Researcher: The target is a host attachment protein from Pseudomonadota: MTIIYPHTALIGVADGGGAKFFRNPGQGGSLALQAEGDFQPAHGACNSPAGHRPPGEPSKETQEAAFAKQLANELYRRAHIADFAALVLIADPQTLGQIRPSLHKEVQSRMISEHAKTLIKASIKDIERSLS

The starting binder is an antibody Fv, numbered sequentially along each chain: VH: QVQLQQSGAELVKPGASVKLSCTPSGFTIEQGIVQWVKQRPEQGLEWIGRIDAARGTIKYDPKFQGKATITADTSSNTAYLQLSSLTSEDTAVYYCASVVRVTKGSKLSIYWGQGTTVTVSS VL: DIEMTQSPSSLGVSVGEKVTMSCKSSQNLYDRYVPPFVLAWYQQKPGQSPKLLIYWASDRFSGVPDRFTGTGSGTDFTLTISSVKAEDLAVYYCQQNTFDGSTFGAGTKLELK

The two are predicted to dock like this:
Amino acid sequence: MTIIYPHTALIGVADGGGAKFFRNPGQGGSLALQAEGDFQPAHGACNSPAGHRPPGEPSKETQEAAFAKQLANELYRRAHIADFAALVLIADPQTLGQIRPSLHKEVQSRMISEHAKTLIKASIKDIERSLS
Amino acid sequence: QVQLQQSGAELVKPGASVKLSCTPSGFTIEQGIVQWVKQRPEQGLEWIGRIDAARGTIKYDPKFQGKATITADTSSNTAYLQLSSLTSEDTAVYYCASVVRVTKGSKLSIYWGQGTTVTVSS
Amino acid sequence: DIEMTQSPSSLGVSVGEKVTMSCKSSQNLYDRYVPPFVLAWYQQKPGQSPKLLIYWASDRFSGVPDRFTGTGSGTDFTLTISSVKAEDLAVYYCQQNTFDGSTFGAGTKLELK
């Protein structure tokens, strides 16, 4: 079954430290992505309630978990203001595993597909090919 | 320009039904979430419910369950509010309002209609 | 299910005065995902549609003057007008707007002393 990517969809491509957003304004749900920009989380991506770290850098996994929570909060915020009706997530399996538990049920209910791929540095053409 | 156009004033008898319309221009109803709000004379705002036409979901305030029916027709690009079994308590101005999705960034985009007056008289 | 209680029901003011009005929800509006609060403030003048002032508890809608400030968290929210102008005389409504539904407060009427 071919997935239809409506113009109300938000396509997110992420890894453990960054995310990029795309839209599909193509006619009839045909795939013609336009970049919307990078997600820029607030300073101190380590706002996890899990406790304090000593001065210095948090662990990589703590930083990635905090980023996943910030991305989930951004998706919640956008869903609340009706910024998208459908969600597509593309990220490596570890990143998806960190994001999925943090997603609000209303964000999860908008997800139409999930792709376990590392495409954060890919061109738009490669992303389109991967979604075809 | 973006706006919501509501249908004209209604004078109806008790026990009847009425169907009000809300038609966006500058966007499609699938790009929005249309809500309906009641305001009785000299009284406050009451949320009736909303419809997300793109997702096919509808929510009502429990107070309006059975009184109000919210629908959307994508072919006519129009949202509707039907009120049944009208009484004097239904005499009010009814507003539609819509948030609009596919707006860049995290900023809210919302538009209000001009309101439709419904008068229920014997 | 969520009740929104506004106080006072009316408030007399002079032009240039700082005013504060309250909105309390029967349930905590703060979600575990640390998103903005789902509270909005509207202004309505006689014969007009409501106009959005504040959303997410503290974010000004486009074109709203900076004399309007929303604050608060949890169950307690406040709208402040730093220096009232004559054009600010209106009824002010708070609204919670969650994915489960929405509720308006009963309103606070701002009028001249």

How does it sit?

Modeller: All structures and outcomes here are computed, not measured. Light-chain V38, W56, N97 and F99 gather around target H80, on a helix. Heavy-chain loops cover the adjoining target stretch from I81 to A85 and reach S109 and R110.

Researcher: What does heavy-chain R55E do? The arginine lies against target A85 and R110, despite the latter's positive charge, and hydrogen-bonds to S109.

Modeller: It scores far below the starting design and cannot be placed reliably. Losing arginine's reach and hydrogen-bond donors may outweigh any relief from repulsion.

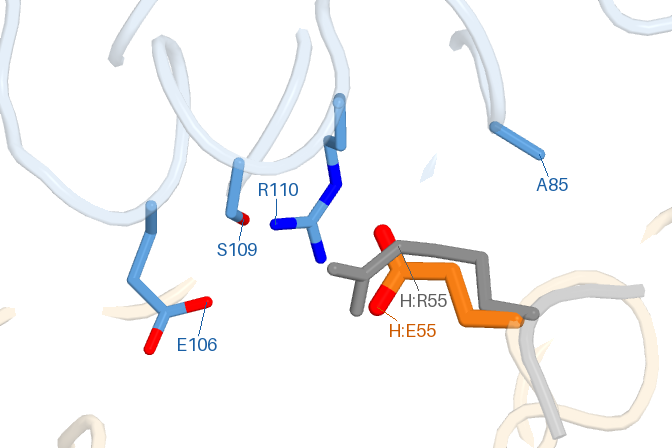
Heavy-chain R55E laid onto the earlier pose, with the old side chain gray, the new orange, and target A85, E106, S109 and R110 blue. Here and below, any dashes link polar atoms that lie close in one sampled model; the text goes by what most predictions agree on, which may be fewer bonds.

Researcher: And heavy-chain Q31D, where glutamine grazes target H7?

Modeller: It is predicted to bind better and becomes the current lead. Aspartate hydrogen-bonds to H7, probably because its carboxylate is a good acceptor for histidine.

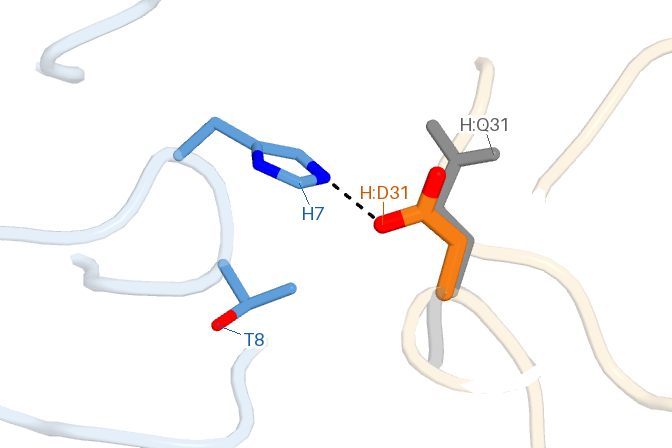
Heavy-chain Q31D with target H7 and T8.

Researcher: Heavy-chain V99 rests on target A82. What about V99K?

Modeller: That scores above the current lead and is kept. Lysine touches target I81 and A82 and hydrogen-bonds to the H80 backbone. Its length likely brings the amine within reach of the carbonyl.

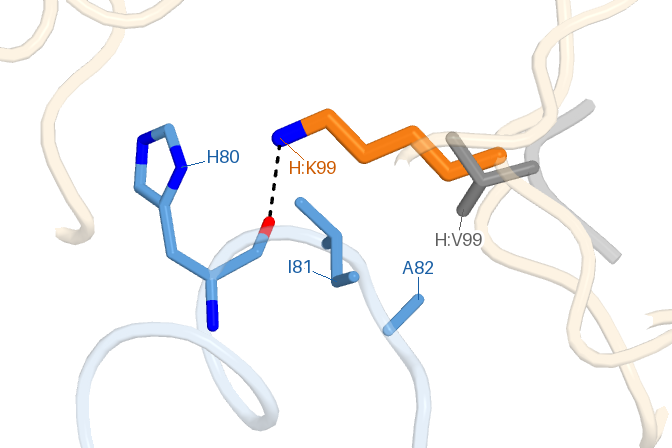
Heavy-chain V99K with target H80, I81 and A82.

Researcher: How does heavy-chain D52L fare? The aspartate only brushes target R110.

Modeller: Predicted binding is better, so it carries forward. Leucine lies against R110, heavy-chain R50 gains a salt bridge to target E106, and heavy-chain R55 now bonds to the backbone of target S109. Removing a negative charge near E106 may help.

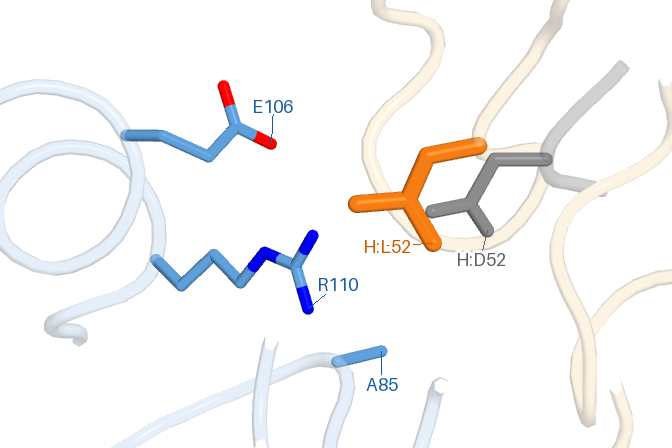
Heavy-chain D52L with target A85, E106 and R110.

Researcher: The next trial pairs heavy-chain G105S, marginally touching target D83, with light-chain Y33F, against target Y76 and H104.

Modeller: The pair scores level with the current lead and is set aside. Serine remains marginal, while phenylalanine meets target N73 and H104, suggesting that one ring can substitute for the other.

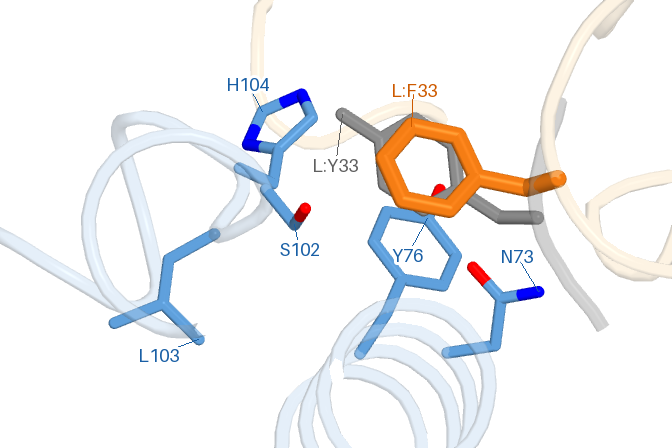
Light-chain Y33F with target N73, Y76 and H104.

Researcher: What about heavy-chain R55F? Arginine still contacts target A85 and R110 and bonds to the S109 backbone.

Modeller: It is predicted to bind worse, so arginine stays. The ring meets target A86, R110 and I112 but, like glutamate, cannot donate a side-chain hydrogen bond, which may explain both losses.

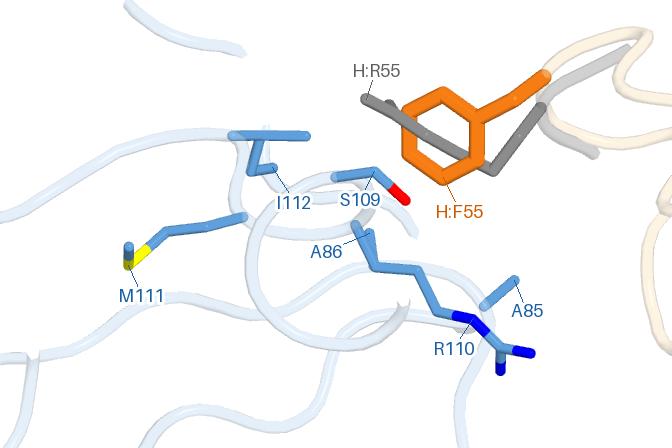
Heavy-chain R55F with target A85, A86, S109, R110 and I112.

Researcher: Light-chain V38 sits against target Y76 and H80. What happens with V38F?

Modeller: Predicted binding is about the same, and valine stays. Phenylalanine touches the same residues, so the extra bulk apparently adds little.

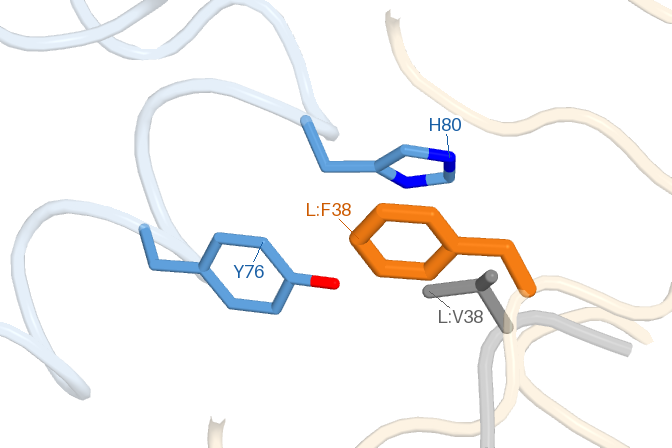
Light-chain V38F with target Y76 and H80.

Researcher: And heavy-chain S106I? Serine's backbone currently hydrogen-bonds to target R77.

Modeller: It scores alongside the current lead and is not kept. Isoleucine trades that bond for contact with target R78, perhaps an even exchange.

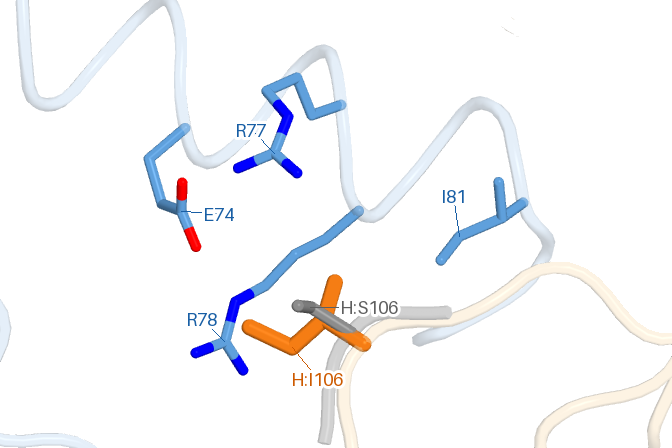
Heavy-chain S106I with target E74, R77, R78 and I81.

Researcher: Heavy-chain K104 now has no consistent target partner. What does K104R do?

Modeller: The prediction hardly moves, so lysine remains. Arginine only skims target E36, R78 and D83, probably too loosely to matter.

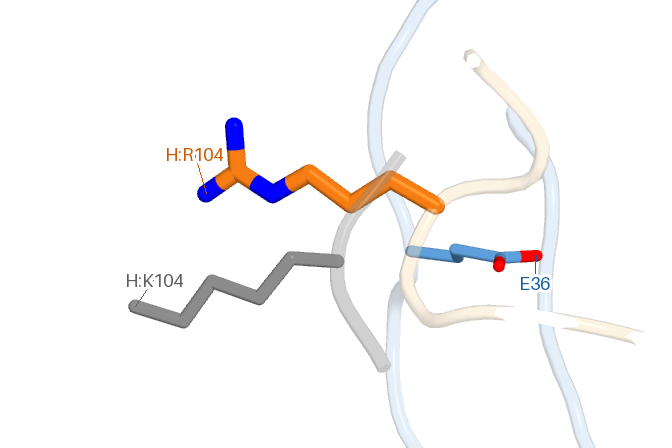
Heavy-chain K104R with target E36, the old binder laid onto the new pose.

Researcher: What about heavy-chain A54F, where alanine just reaches target A85?

Modeller: It scores about the same and is left out. The ring contacts target P6, A85 and A86, but heavy-chain R55 loses contact with target A85 and R110. Gains and losses may cancel.

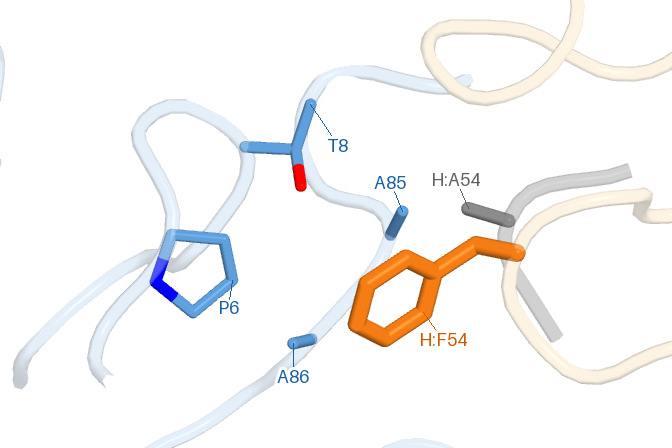
Heavy-chain A54F with target P6, T8, A85 and A86.

Researcher: Another trial combines heavy-chain L108Q and light-chain Y33N. Leucine touches target I81, and tyrosine touches target Y76 and H104.

Modeller: Together they score above the current lead, and both are kept. Glutamine still meets I81. Asparagine has no stable partner, but light-chain D31 gains hydrogen bonds to Y76 and H104. Meanwhile, heavy-chain R50 loses its salt bridge and L52 eases off target R110. Removing the ring may let the light-chain loop resettle, though neither change can be credited alone.

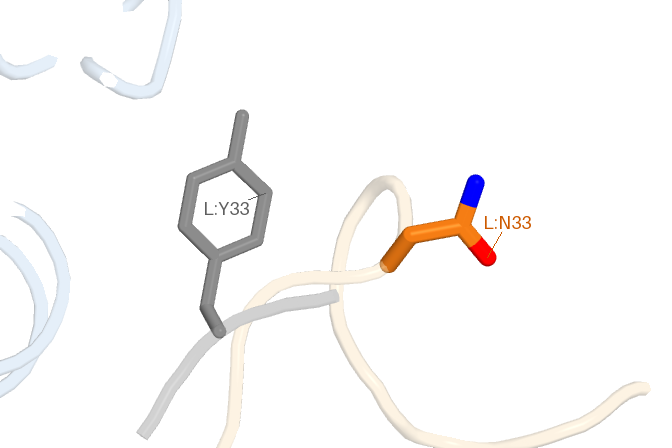
Light-chain Y33N, the old binder laid onto the new pose, with no target residue near enough to draw.

Researcher: Then what about light-chain D31S, at the aspartate bonded to target Y76 and H104?

Modeller: It is predicted to bind far worse, so aspartate stays. Serine makes no lasting contact, and light-chain R32 lets go of target H104 and K105. The longer, charged aspartate probably anchors this loop.

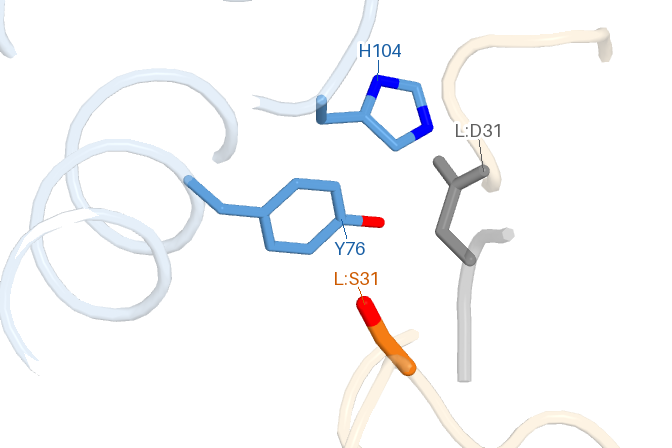
Light-chain D31S with target Y76 and H104.

Researcher: Heavy-chain L52 now only grazes target A85, E106 and R110. How does L52P fare?

Modeller: It scores below the current lead and is dropped. Proline scarcely reaches R110, and heavy-chain R55 loses its bond to target S109, despite new contacts elsewhere. Proline's constrained backbone may reshape the loop.

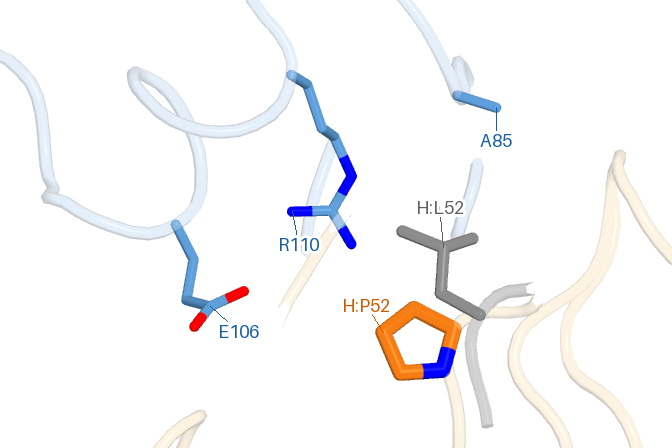
Heavy-chain L52P with target A85, E106 and R110.

Researcher: And light-chain W56Q? Tryptophan lies against target R77 and I81 and hydrogen-bonds to H80.

Modeller: Predicted binding is far worse, so tryptophan remains. Glutamine keeps only the R77 contact. It probably cannot replace an indole that offers both a broad surface and a well-placed donor.

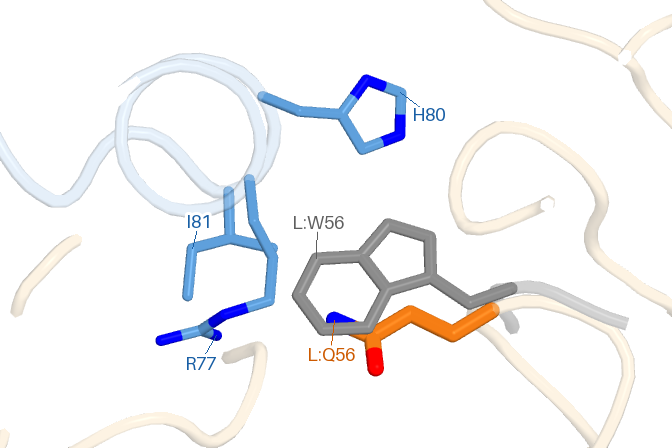
Light-chain W56Q with target R77, H80 and I81.

Researcher: Light-chain F99 nestles among target Y76, A79, H80, H104 and E106. What does F99R do?

Modeller: It scores far below the current lead and is discarded. Its placement is too uncertain to read contacts from, but a flexible, charged side chain plausibly suits this ring-lined site poorly.

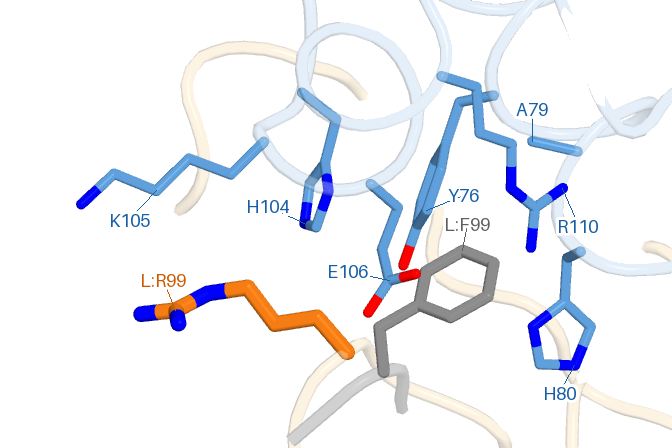
Light-chain F99R with target Y76, A79, H80, H104 and E106.

Researcher: Which design is best overall?

Modeller: The one carrying heavy-chain Q31D, D52L, V99K and L108Q with light-chain Y33N. It is predicted to bind far better than the start, with a confidently modelled interface: VH: QVQLQQSGAELVKPGASVKLSCTPSGFTIEDGIVQWVKQRPEQGLEWIGRILAARGTIKYDPKFQGKATITADTSSNTAYLQLSSLTSEDTAVYYCASKVRVTKGSKQSIYWGQGTTVTVSS VL: DIEMTQSPSSLGVSVGEKVTMSCKSSQNLYDRNVPPFVLAWYQQKPGQSPKLLIYWASDRFSGVPDRFTGTGSGTDFTLTISSVKAEDLAVYYCQQNTFDGSTFGAGTKLELK

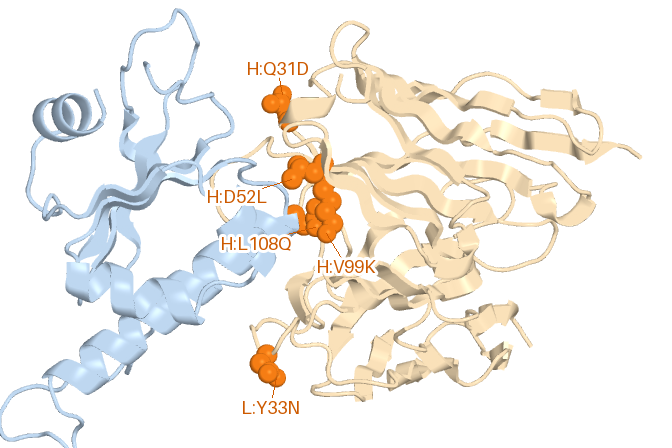
The final complex, with the target pale blue, the binder pale orange and side chains that differ from the start as orange spheres.

Researcher: What does this target want from a binder?

Modeller: The predictions favor aromatic side chains around target H80: light-chain F99 toward Y76, and light-chain W56 toward R77 and I81. They also favor aspartates facing histidines, with light-chain D31 bonding to target H104 and Y76, and heavy-chain D31 to target H7. Long donors suit the target's backbone, with heavy-chain K99 reaching H80 and heavy-chain R55 reaching S109. At heavy-chain 52, leucine is preferred to aspartate or proline.

They argue against making those aromatics polar or charged, shortening light-chain D31, or removing the donors of heavy-chain R55. Extra bulk at light-chain 38 or heavy-chain 54, 104 and 106 brings no predicted gain, even where it adds contacts.